The target is an HTH LytTR-type domain-containing protein from Flavobacteriaceae.

Target sequence: MNTLRCLLADDEPIARQILENYIKDIPNLQLIASCKNALEVMEVLQKESEEKFIFVKSDKKIIKLNFDDITHIEAYGNYIKIYIDTVILTPQTLSDFLEKLPDDFIRIHKSFVVNFKHLKLIDGNQFVLNTNVKLPIGKSYRKAITEKIG

Starting nanobody, numbered sequentially along the chain: QVQLQESGGGLVQAGGSLRLSCAASGHTGRIGVIGWFRQAPGKEREFVGAIYWSSGSTSYADSVKDRFTISRDNAKNTVYLEMNNLKPEDTAVYYCAALRRSNLAIDDLEDAGYWGQGTQVTVSS

Predicted complex (target, then binder):
Amino acid sequence: MNTLRCLLADDEPIARQILENYIKDIPNLQLIASCKNALEVMEVLQKESEEKFIFVKSDKKIIKLNFDDITHIEAYGNYIKIYIDTVILTPQTLSDFLEKLPDDFIRIHKSFVVNFKHLKLIDGNQFVLNTNVKLPIGKSYRKAITEKIG
Amino acid sequence: QVQLQESGGGLVQAGGSLRLSCAASGHTGRIGVIGWFRQAPGKEREFVGAIYWSSGSTSYADSVKDRFTISRDNAKNTVYLEMNNLKPEDTAVYYCAALRRSNLAIDDLEDAGYWGQGTQVTVSS
Repeated sequence: MNTLRCLLADDEPIARQILENYIKDIPNLQLIASCKNALEVMEVLQKESEEKFIFVKSDKKIIKLNFDDITHIEAYGNYIKIYIDTVILTPQTLSDFLEKLPDDFIRIHKSFVVNFKHLKLIDGNQFVLNTNVKLPIGKSYRKAITEKIG
Repeated sequence: QVQLQESGGGLVQAGGSLRLSCAASGHTGRIGVIGWFRQAPGKEREFVGAIYWSSGSTSYADSVKDRFTISRDNAKNTVYLEMNNLKPEDTAVYYCAALRRSNLAIDDLEDAGYWGQGTQVTVSS
């Protein structure tokens, strides 16, 4: 069941509270903001724009990474390797970084996350990217891949 | 962003049955797996079972296989743990945990970022 994200706007505090209470009782609605004027509405709509990129720190630089350019991510000691047309190293865990990524990014191994948009094929226990890079699928992740594909 | 709340715990006689609920709220469209864990006094937290949100496929620990059933109610964003033929060794605090759709590996549930507060189950002789 899809959850509809809703925003309410009313300049009367009591009216807002009544509407907030109604929305809480509707199981497929999620209230994301309660606004008192049009300016607040516009601010919320701007923040709720779909993100297509992320910023990471690497070698004292802040780097903008477009999600569609990332093919896969590899755990590497206290760092992760983020693979685009080059390799970006940044200090964090694979799990922490994955939480910031869209659902197209799937963990296939304790050491690897892949972007399903870059999938060429799956061959036995290997995930093959459009670049022909072959990545292992961990035993614990085989069911997870089946669940993603459907 | 995903919040989990367990309910349905209580005192039950050995051989009895009890149904726990794990209600999910917030960004529930991102949920991939819901799992149940339990922790008895003085023991390590242990896996009980899990359900894949999309397919409804389930997995269970050997110790509760054939006695416990996990199910999902799509309309209520709620997962249930039906516990039958309860034994005193099932006495524990029961927790639910969630993984996002980006990580569907049940082995990673123990390190999940989303946990409920727990509900006490006590099974008397």

All structures and outcomes here are computed predictions rather than measurements, so real binding may differ.

## Variant 1: p.Ser102Tyr

This mutation puts a large aromatic ring in place of a serine in the binder's CDR3. The serine has no assignable contacts, because the starting design cannot be placed reliably on the target. The variant is predicted to bind worse and is dropped. Its placement is also uncertain, so contacts cannot explain the result.

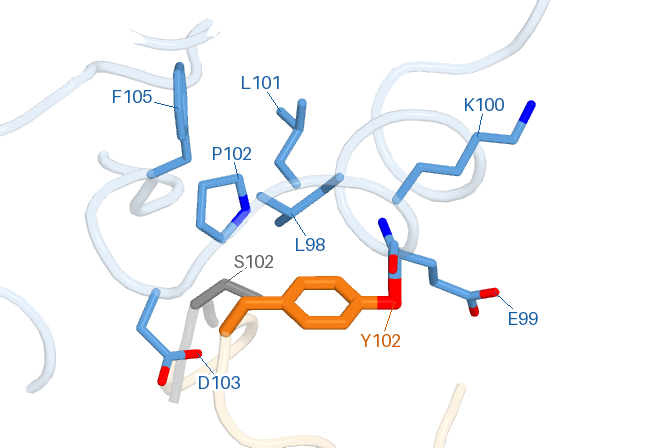
Binder mutation p.Ser102Tyr, with the old side chain in gray, the new one in orange, and target residues including Leu98, Leu101 and Phe105 in blue. Throughout, dashed lines are the polar contacts of just the one model drawn; some don't hold up in repeat predictions, and the text doesn't count them.

## Variant 2: p.Arg101Lys

Binder Arg101 in CDR3, likewise without assignable contacts, becomes lysine and keeps its positive charge. The predicted effect is positive, and this becomes the working design. The nanobody now takes a defined position, with Lys101 just grazing target Asp103 and Ile106. Such light contact hardly explains the gain, though the slimmer side chain may let the loop settle.

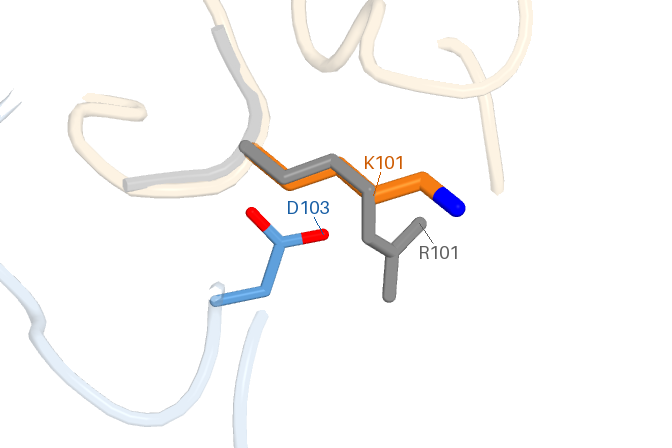
Binder mutation p.Arg101Lys beside target Asp103.

## Variant 3: p.Tyr52Thr

Threonine replaces the binder's CDR2 tyrosine, which lies against target Lys143 and Glu147. The modelled interaction gets much weaker, and Tyr52 stays. No dependable binding arrangement remains. The ring probably covers the aliphatic stems of these helical target residues, a surface that threonine is too short to span.

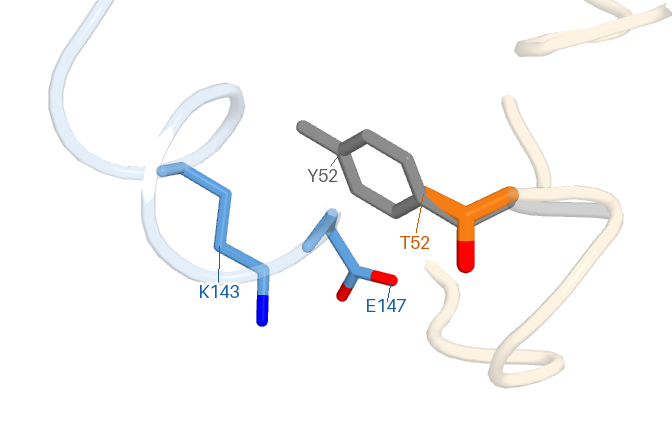
Binder mutation p.Tyr52Thr, laid onto the earlier design's pose, with target Lys143 and Glu147.

## Variant 4: p.Arg100Lys

Binder Arg100 in CDR3 forms salt bridges with target Glu99 and Asp103, rests against Glu99, and hydrogen-bonds to the target backbone at Glu99 and Leu101. Changing it to lysine is predicted to be strongly deleterious, so arginine is retained. The complex loses its defined geometry. Charge alone seems insufficient here: the broad guanidinium group can engage several acceptors in a way that lysine's amine cannot.

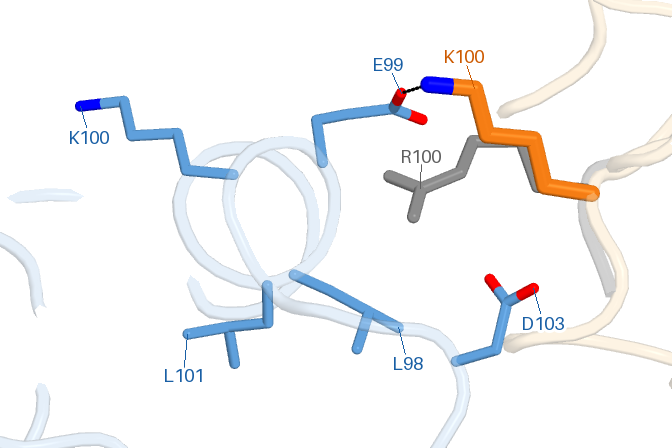
Binder mutation p.Arg100Lys near target Glu99, Leu101 and Asp103.

## Variant 5: p.Ser55Asn

Binder Ser55, a CDR2 residue hydrogen-bonded to target Glu147, becomes asparagine. The mutation is predicted to be neutral and is not carried forward. Asn55 only brushes target Lys143, while binder Ser54 takes over the bond to Glu147. Binder Ser57 loses its hydrogen bond to Lys143, and binder Ala105 replaces Asp107 in packing against target Ser140. These exchanges plausibly cancel out.

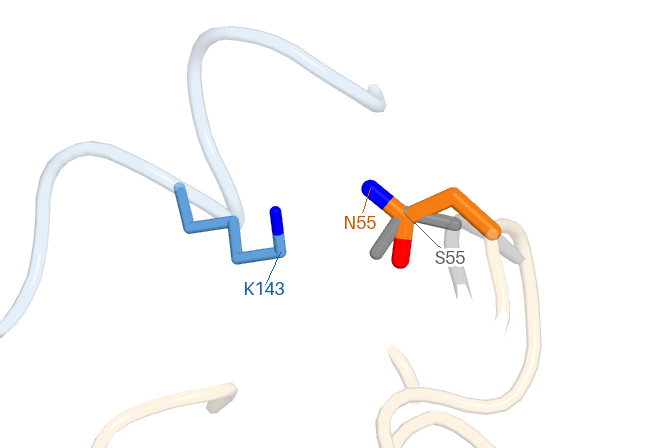
Binder mutation p.Ser55Asn beside target Lys143, with the old binder laid onto the new pose.

## Variant 6: p.Ser102Ile

In the working design, binder Ser102 touches target Leu98 and shares a backbone-to-backbone hydrogen bond with target Arg107. With isoleucine here, the variant outperforms in silico and is adopted. Ile102 keeps both interactions and also reaches target Leu101 and Phe105. Better coverage of this hydrophobic patch apparently outweighs losses elsewhere: binder Arg30 no longer bonds to the target's Leu101 backbone, nor binder Ser57 to target Lys143, and binder Arg100 stops packing against target Glu99.

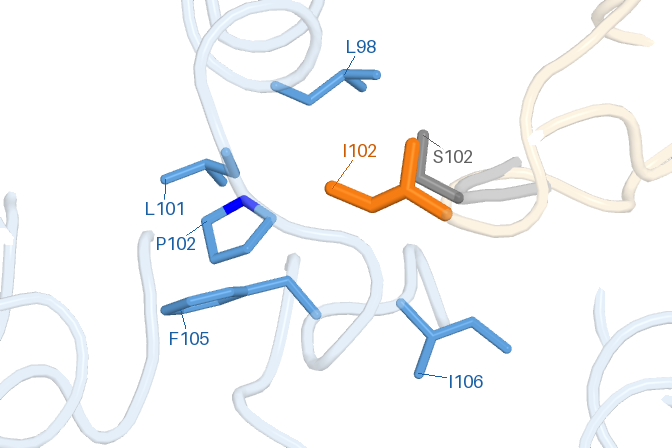
Binder mutation p.Ser102Ile among target Leu98, Leu101 and Phe105.

## Variant 7: p.Asn103Trp

Tryptophan replaces binder Asn103, a CDR3 residue that leans on target Arg107. The variant is predicted to bind far worse and is discarded. It has no reliable placement, which suggests that the bulky indole does not fit where the small polar amide sits.

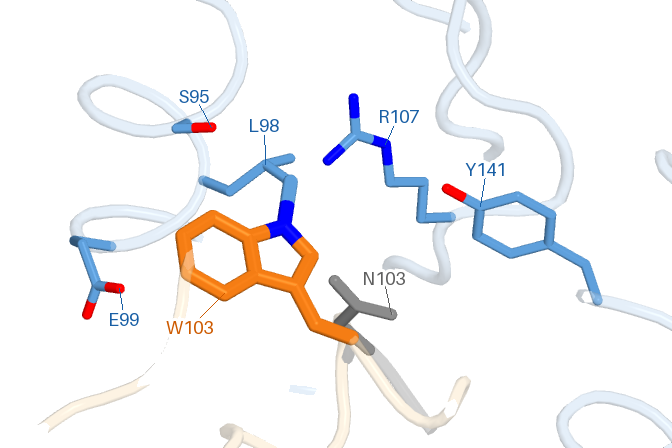
Binder mutation p.Asn103Trp with target Leu98, Arg107 and Tyr141.

## Variant 8: p.Ile102Tyr

Binder Ile102, which contacts target Leu98, Leu101 and Phe105 and pairs its backbone with target Arg107, becomes tyrosine. The predicted effect is strongly negative, and isoleucine remains. The nanobody no longer docks in a defined way. Tyrosine has now done worse than both serine and isoleucine here, so the patch probably lacks room for a long, rigid side chain.

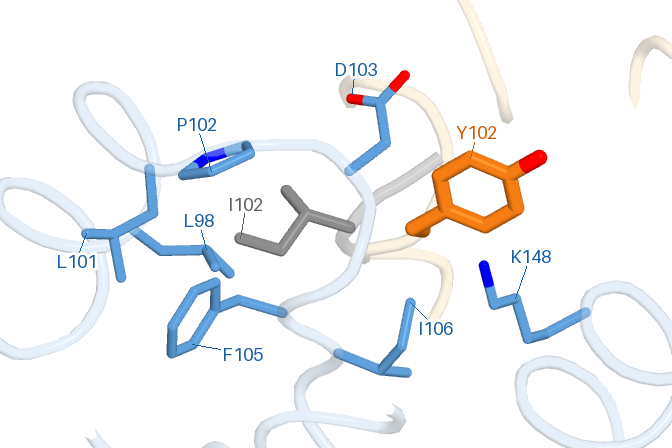
Binder mutation p.Ile102Tyr with target Leu98, Leu101 and Phe105.

## Variant 9: p.Lys101Leu, p.Ile102Ser, p.Asp107Glu

Three binder CDR3 residues change together. Lys101, lightly touching target Asp103, Ile106 and Lys148, becomes leucine. Ile102, on the hydrophobic patch, reverts to serine, and Asp107, which contacts and hydrogen-bonds to target Ser140, lengthens to glutamate. The variant underperforms by a wide margin in silico, and none of its mutations is kept.

No trustworthy complex emerges. The reversion likely gives up useful packing, but an earlier design holds its position with Ser102, so the other mutations may well contribute.

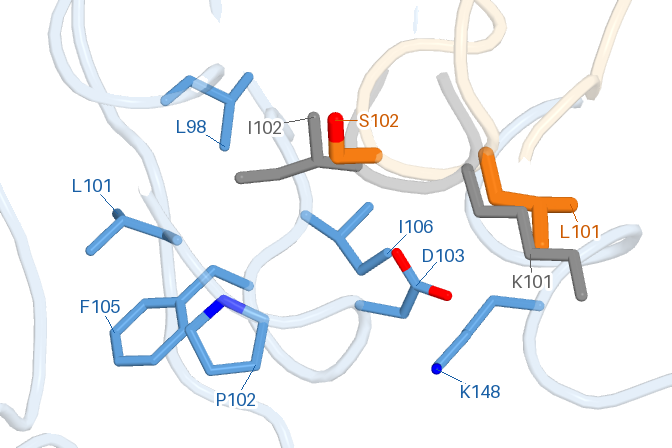
Binder mutations p.Ile102Ser and p.Lys101Leu with target Leu98, Asp103, Phe105, Ile106 and Lys148.

## Variant 10: p.Ser55Lys, p.Ile102Val, p.Asn103Ser

Lysine replaces binder Ser55, the hydrogen-bond partner of target Glu147. Valine shortens binder Ile102 on the hydrophobic patch, and serine shortens binder Asn103 against target Arg107. Together they make the modelled interaction much weaker, leaving the working design unchanged.

The variant's position is too uncertain to read contacts from. Trimming adjacent loop residues may loosen the packing, and the new lysine may be repelled by target Lys143, but these effects cannot be separated.

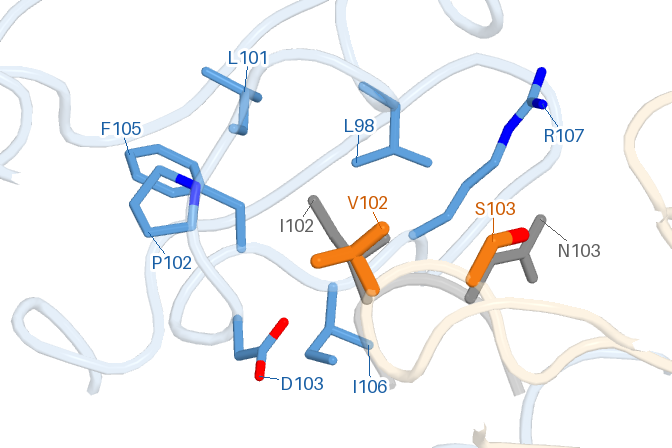
Binder mutations p.Ile102Val and p.Asn103Ser with target Leu98, Phe105 and Arg107.

## Variant 11: p.Gly113Arg

Binder Gly113, near the end of CDR3, has no persistent contact with the target. An arginine here is predicted to be beneficial and joins the working design. Arg113 forms a salt bridge with target Asp96, lies along target Asp96 and Glu99, and hydrogen-bonds to the backbone of target Ser95. The gain likely comes from a long, positive side chain extending the interface onto an acidic helix face.

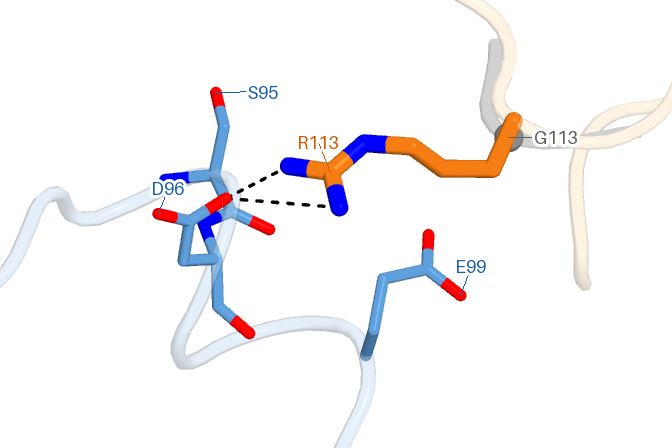
Binder mutation p.Gly113Arg with target Ser95, Asp96 and Glu99.

## Variant 12: p.Ile34Val

This mutation removes one carbon from binder Ile34, a CDR1 residue without lasting target contact. The variant is predicted to bind about as well as the working design, which keeps isoleucine. Val34 does not engage the target either, consistent with a conservative change outside the contact surface.

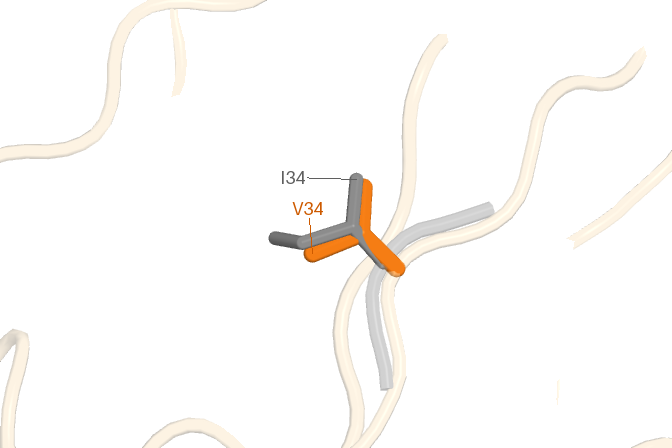
Binder mutation p.Ile34Val, with no target residue close enough to be drawn.

## Variant 13: p.Tyr52Lys

Binder Tyr52, resting on target Lys143 and Glu147, is exchanged for lysine. The predicted effect is negative and large, so the tyrosine is retained. Lysine could in principle pair with Glu147, yet the complex becomes ill-defined. Taken with the threonine result, this suggests that the site depends on a broad ring surface for which a complementary charge cannot substitute.

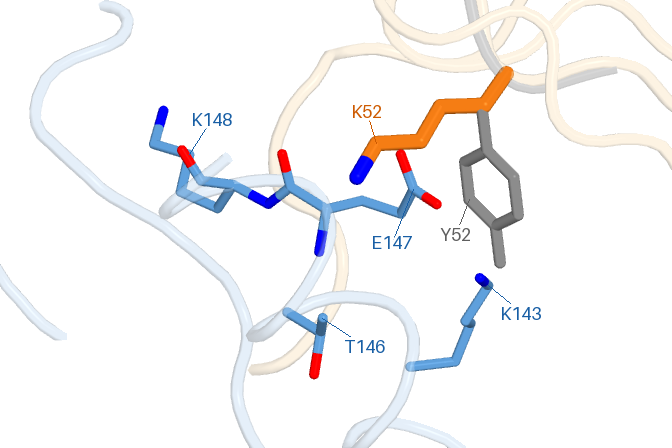
Binder mutation p.Tyr52Lys, laid onto the earlier design's pose, with target residues including Lys143 and Glu147.

## Variant 14: p.Ala105Leu

Binder Ala105 in CDR3 sits against target Tyr141. With leucine in its place, the nanobody is predicted to bind much worse, and the mutation is set aside.

Leu105 touches both target Ser140 and Tyr141, and binder Ser57 regains its bond to target Lys143. However, binder Asn103 leaves target Arg107, and binder Asp108 loses its salt bridge to Arg107 and its hydrogen bond to Tyr141. The larger side chain seems to act as a wedge, gaining local contact while displacing its neighbours.

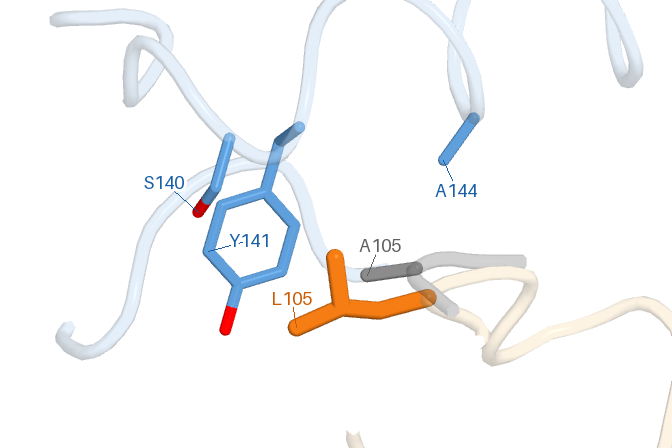
Binder mutation p.Ala105Leu with target Ser140, Tyr141 and Ala144.

## Variant 15: p.Val33Ile, p.Leu99Gly, p.Ile102Thr

Binder Val33 in CDR1 becomes isoleucine and Leu99 in CDR3 becomes glycine; neither original residue consistently touches the target. Binder Ile102, now contacting target Leu98 and Phe105 and backbone-bonded to target Arg107, becomes threonine. The modelled interaction gets stronger, and all three mutations are kept.

Thr102, beta-branched like isoleucine, preserves those contacts, while Ile33 and Gly99 stay out of steady contact. Binder Arg30 gains packing against target Asp103 and binder Ser57 bonds to target Lys143, though binder Asp108 loses its salt bridge to Arg107. A subtle change in loop shape may be responsible, but no single mutation can be credited.

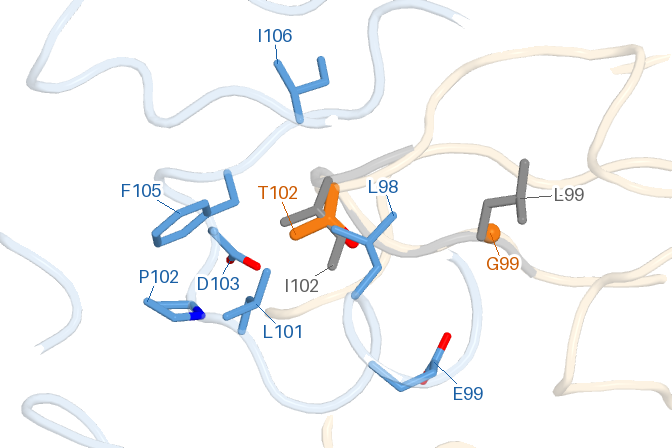
Binder mutations p.Ile102Thr and p.Leu99Gly with target Leu98, Asp103 and Phe105.

## The resulting design

Variant 15 is the best design overall, carrying p.Val33Ile, p.Leu99Gly, p.Arg101Lys, p.Ser102Thr and p.Gly113Arg relative to the start. It is predicted to bind far better than the starting nanobody, with a confidently modelled interface.

Final sequence: QVQLQESGGGLVQAGGSLRLSCAASGHTGRIGIIGWFRQAPGKEREFVGAIYWSSGSTSYADSVKDRFTISRDNAKNTVYLEMNNLKPEDTAVYYCAAGRKTNLAIDDLEDARYWGQGTQVTVSS

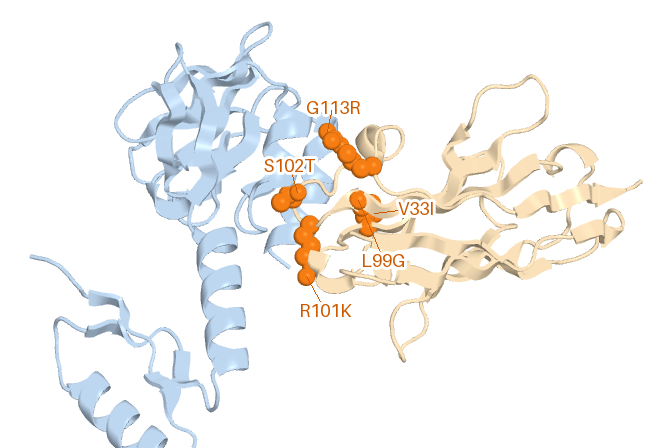
The whole final complex, with the target in pale blue, the binder in pale orange, and side chains that differ from the start as orange spheres.

## What the predictions favor

On the target's acidic stretch of Asp96, Glu99 and Asp103, the predictions favor binder arginines at 100 and 113, with Arg30 also pairing with Asp103. At binder position 101, which lies against Asp103, lysine is preferred to arginine. The hydrophobic patch around target Leu98 and Phe105 suits a compact, branched residue at binder position 102, isoleucine or, alongside its companion mutations, threonine, with the backbone bonded to target Arg107.

Along the target helix from Ser140 to Lys148, the favored arrangement has the ring of binder Tyr52 on Lys143 and Glu147, supported by hydrogen bonds from binder Ser55 and Ser57; asparagine is tolerated at 55. Binder Leu104, a small Ala105, Asp107 and Asp108 complete this face.

The predictions argue against lysine at binder position 100, against giving up the ring at 52, and against adding bulk to the middle of CDR3, whether as tyrosine at 102, tryptophan at 103 or leucine at 105.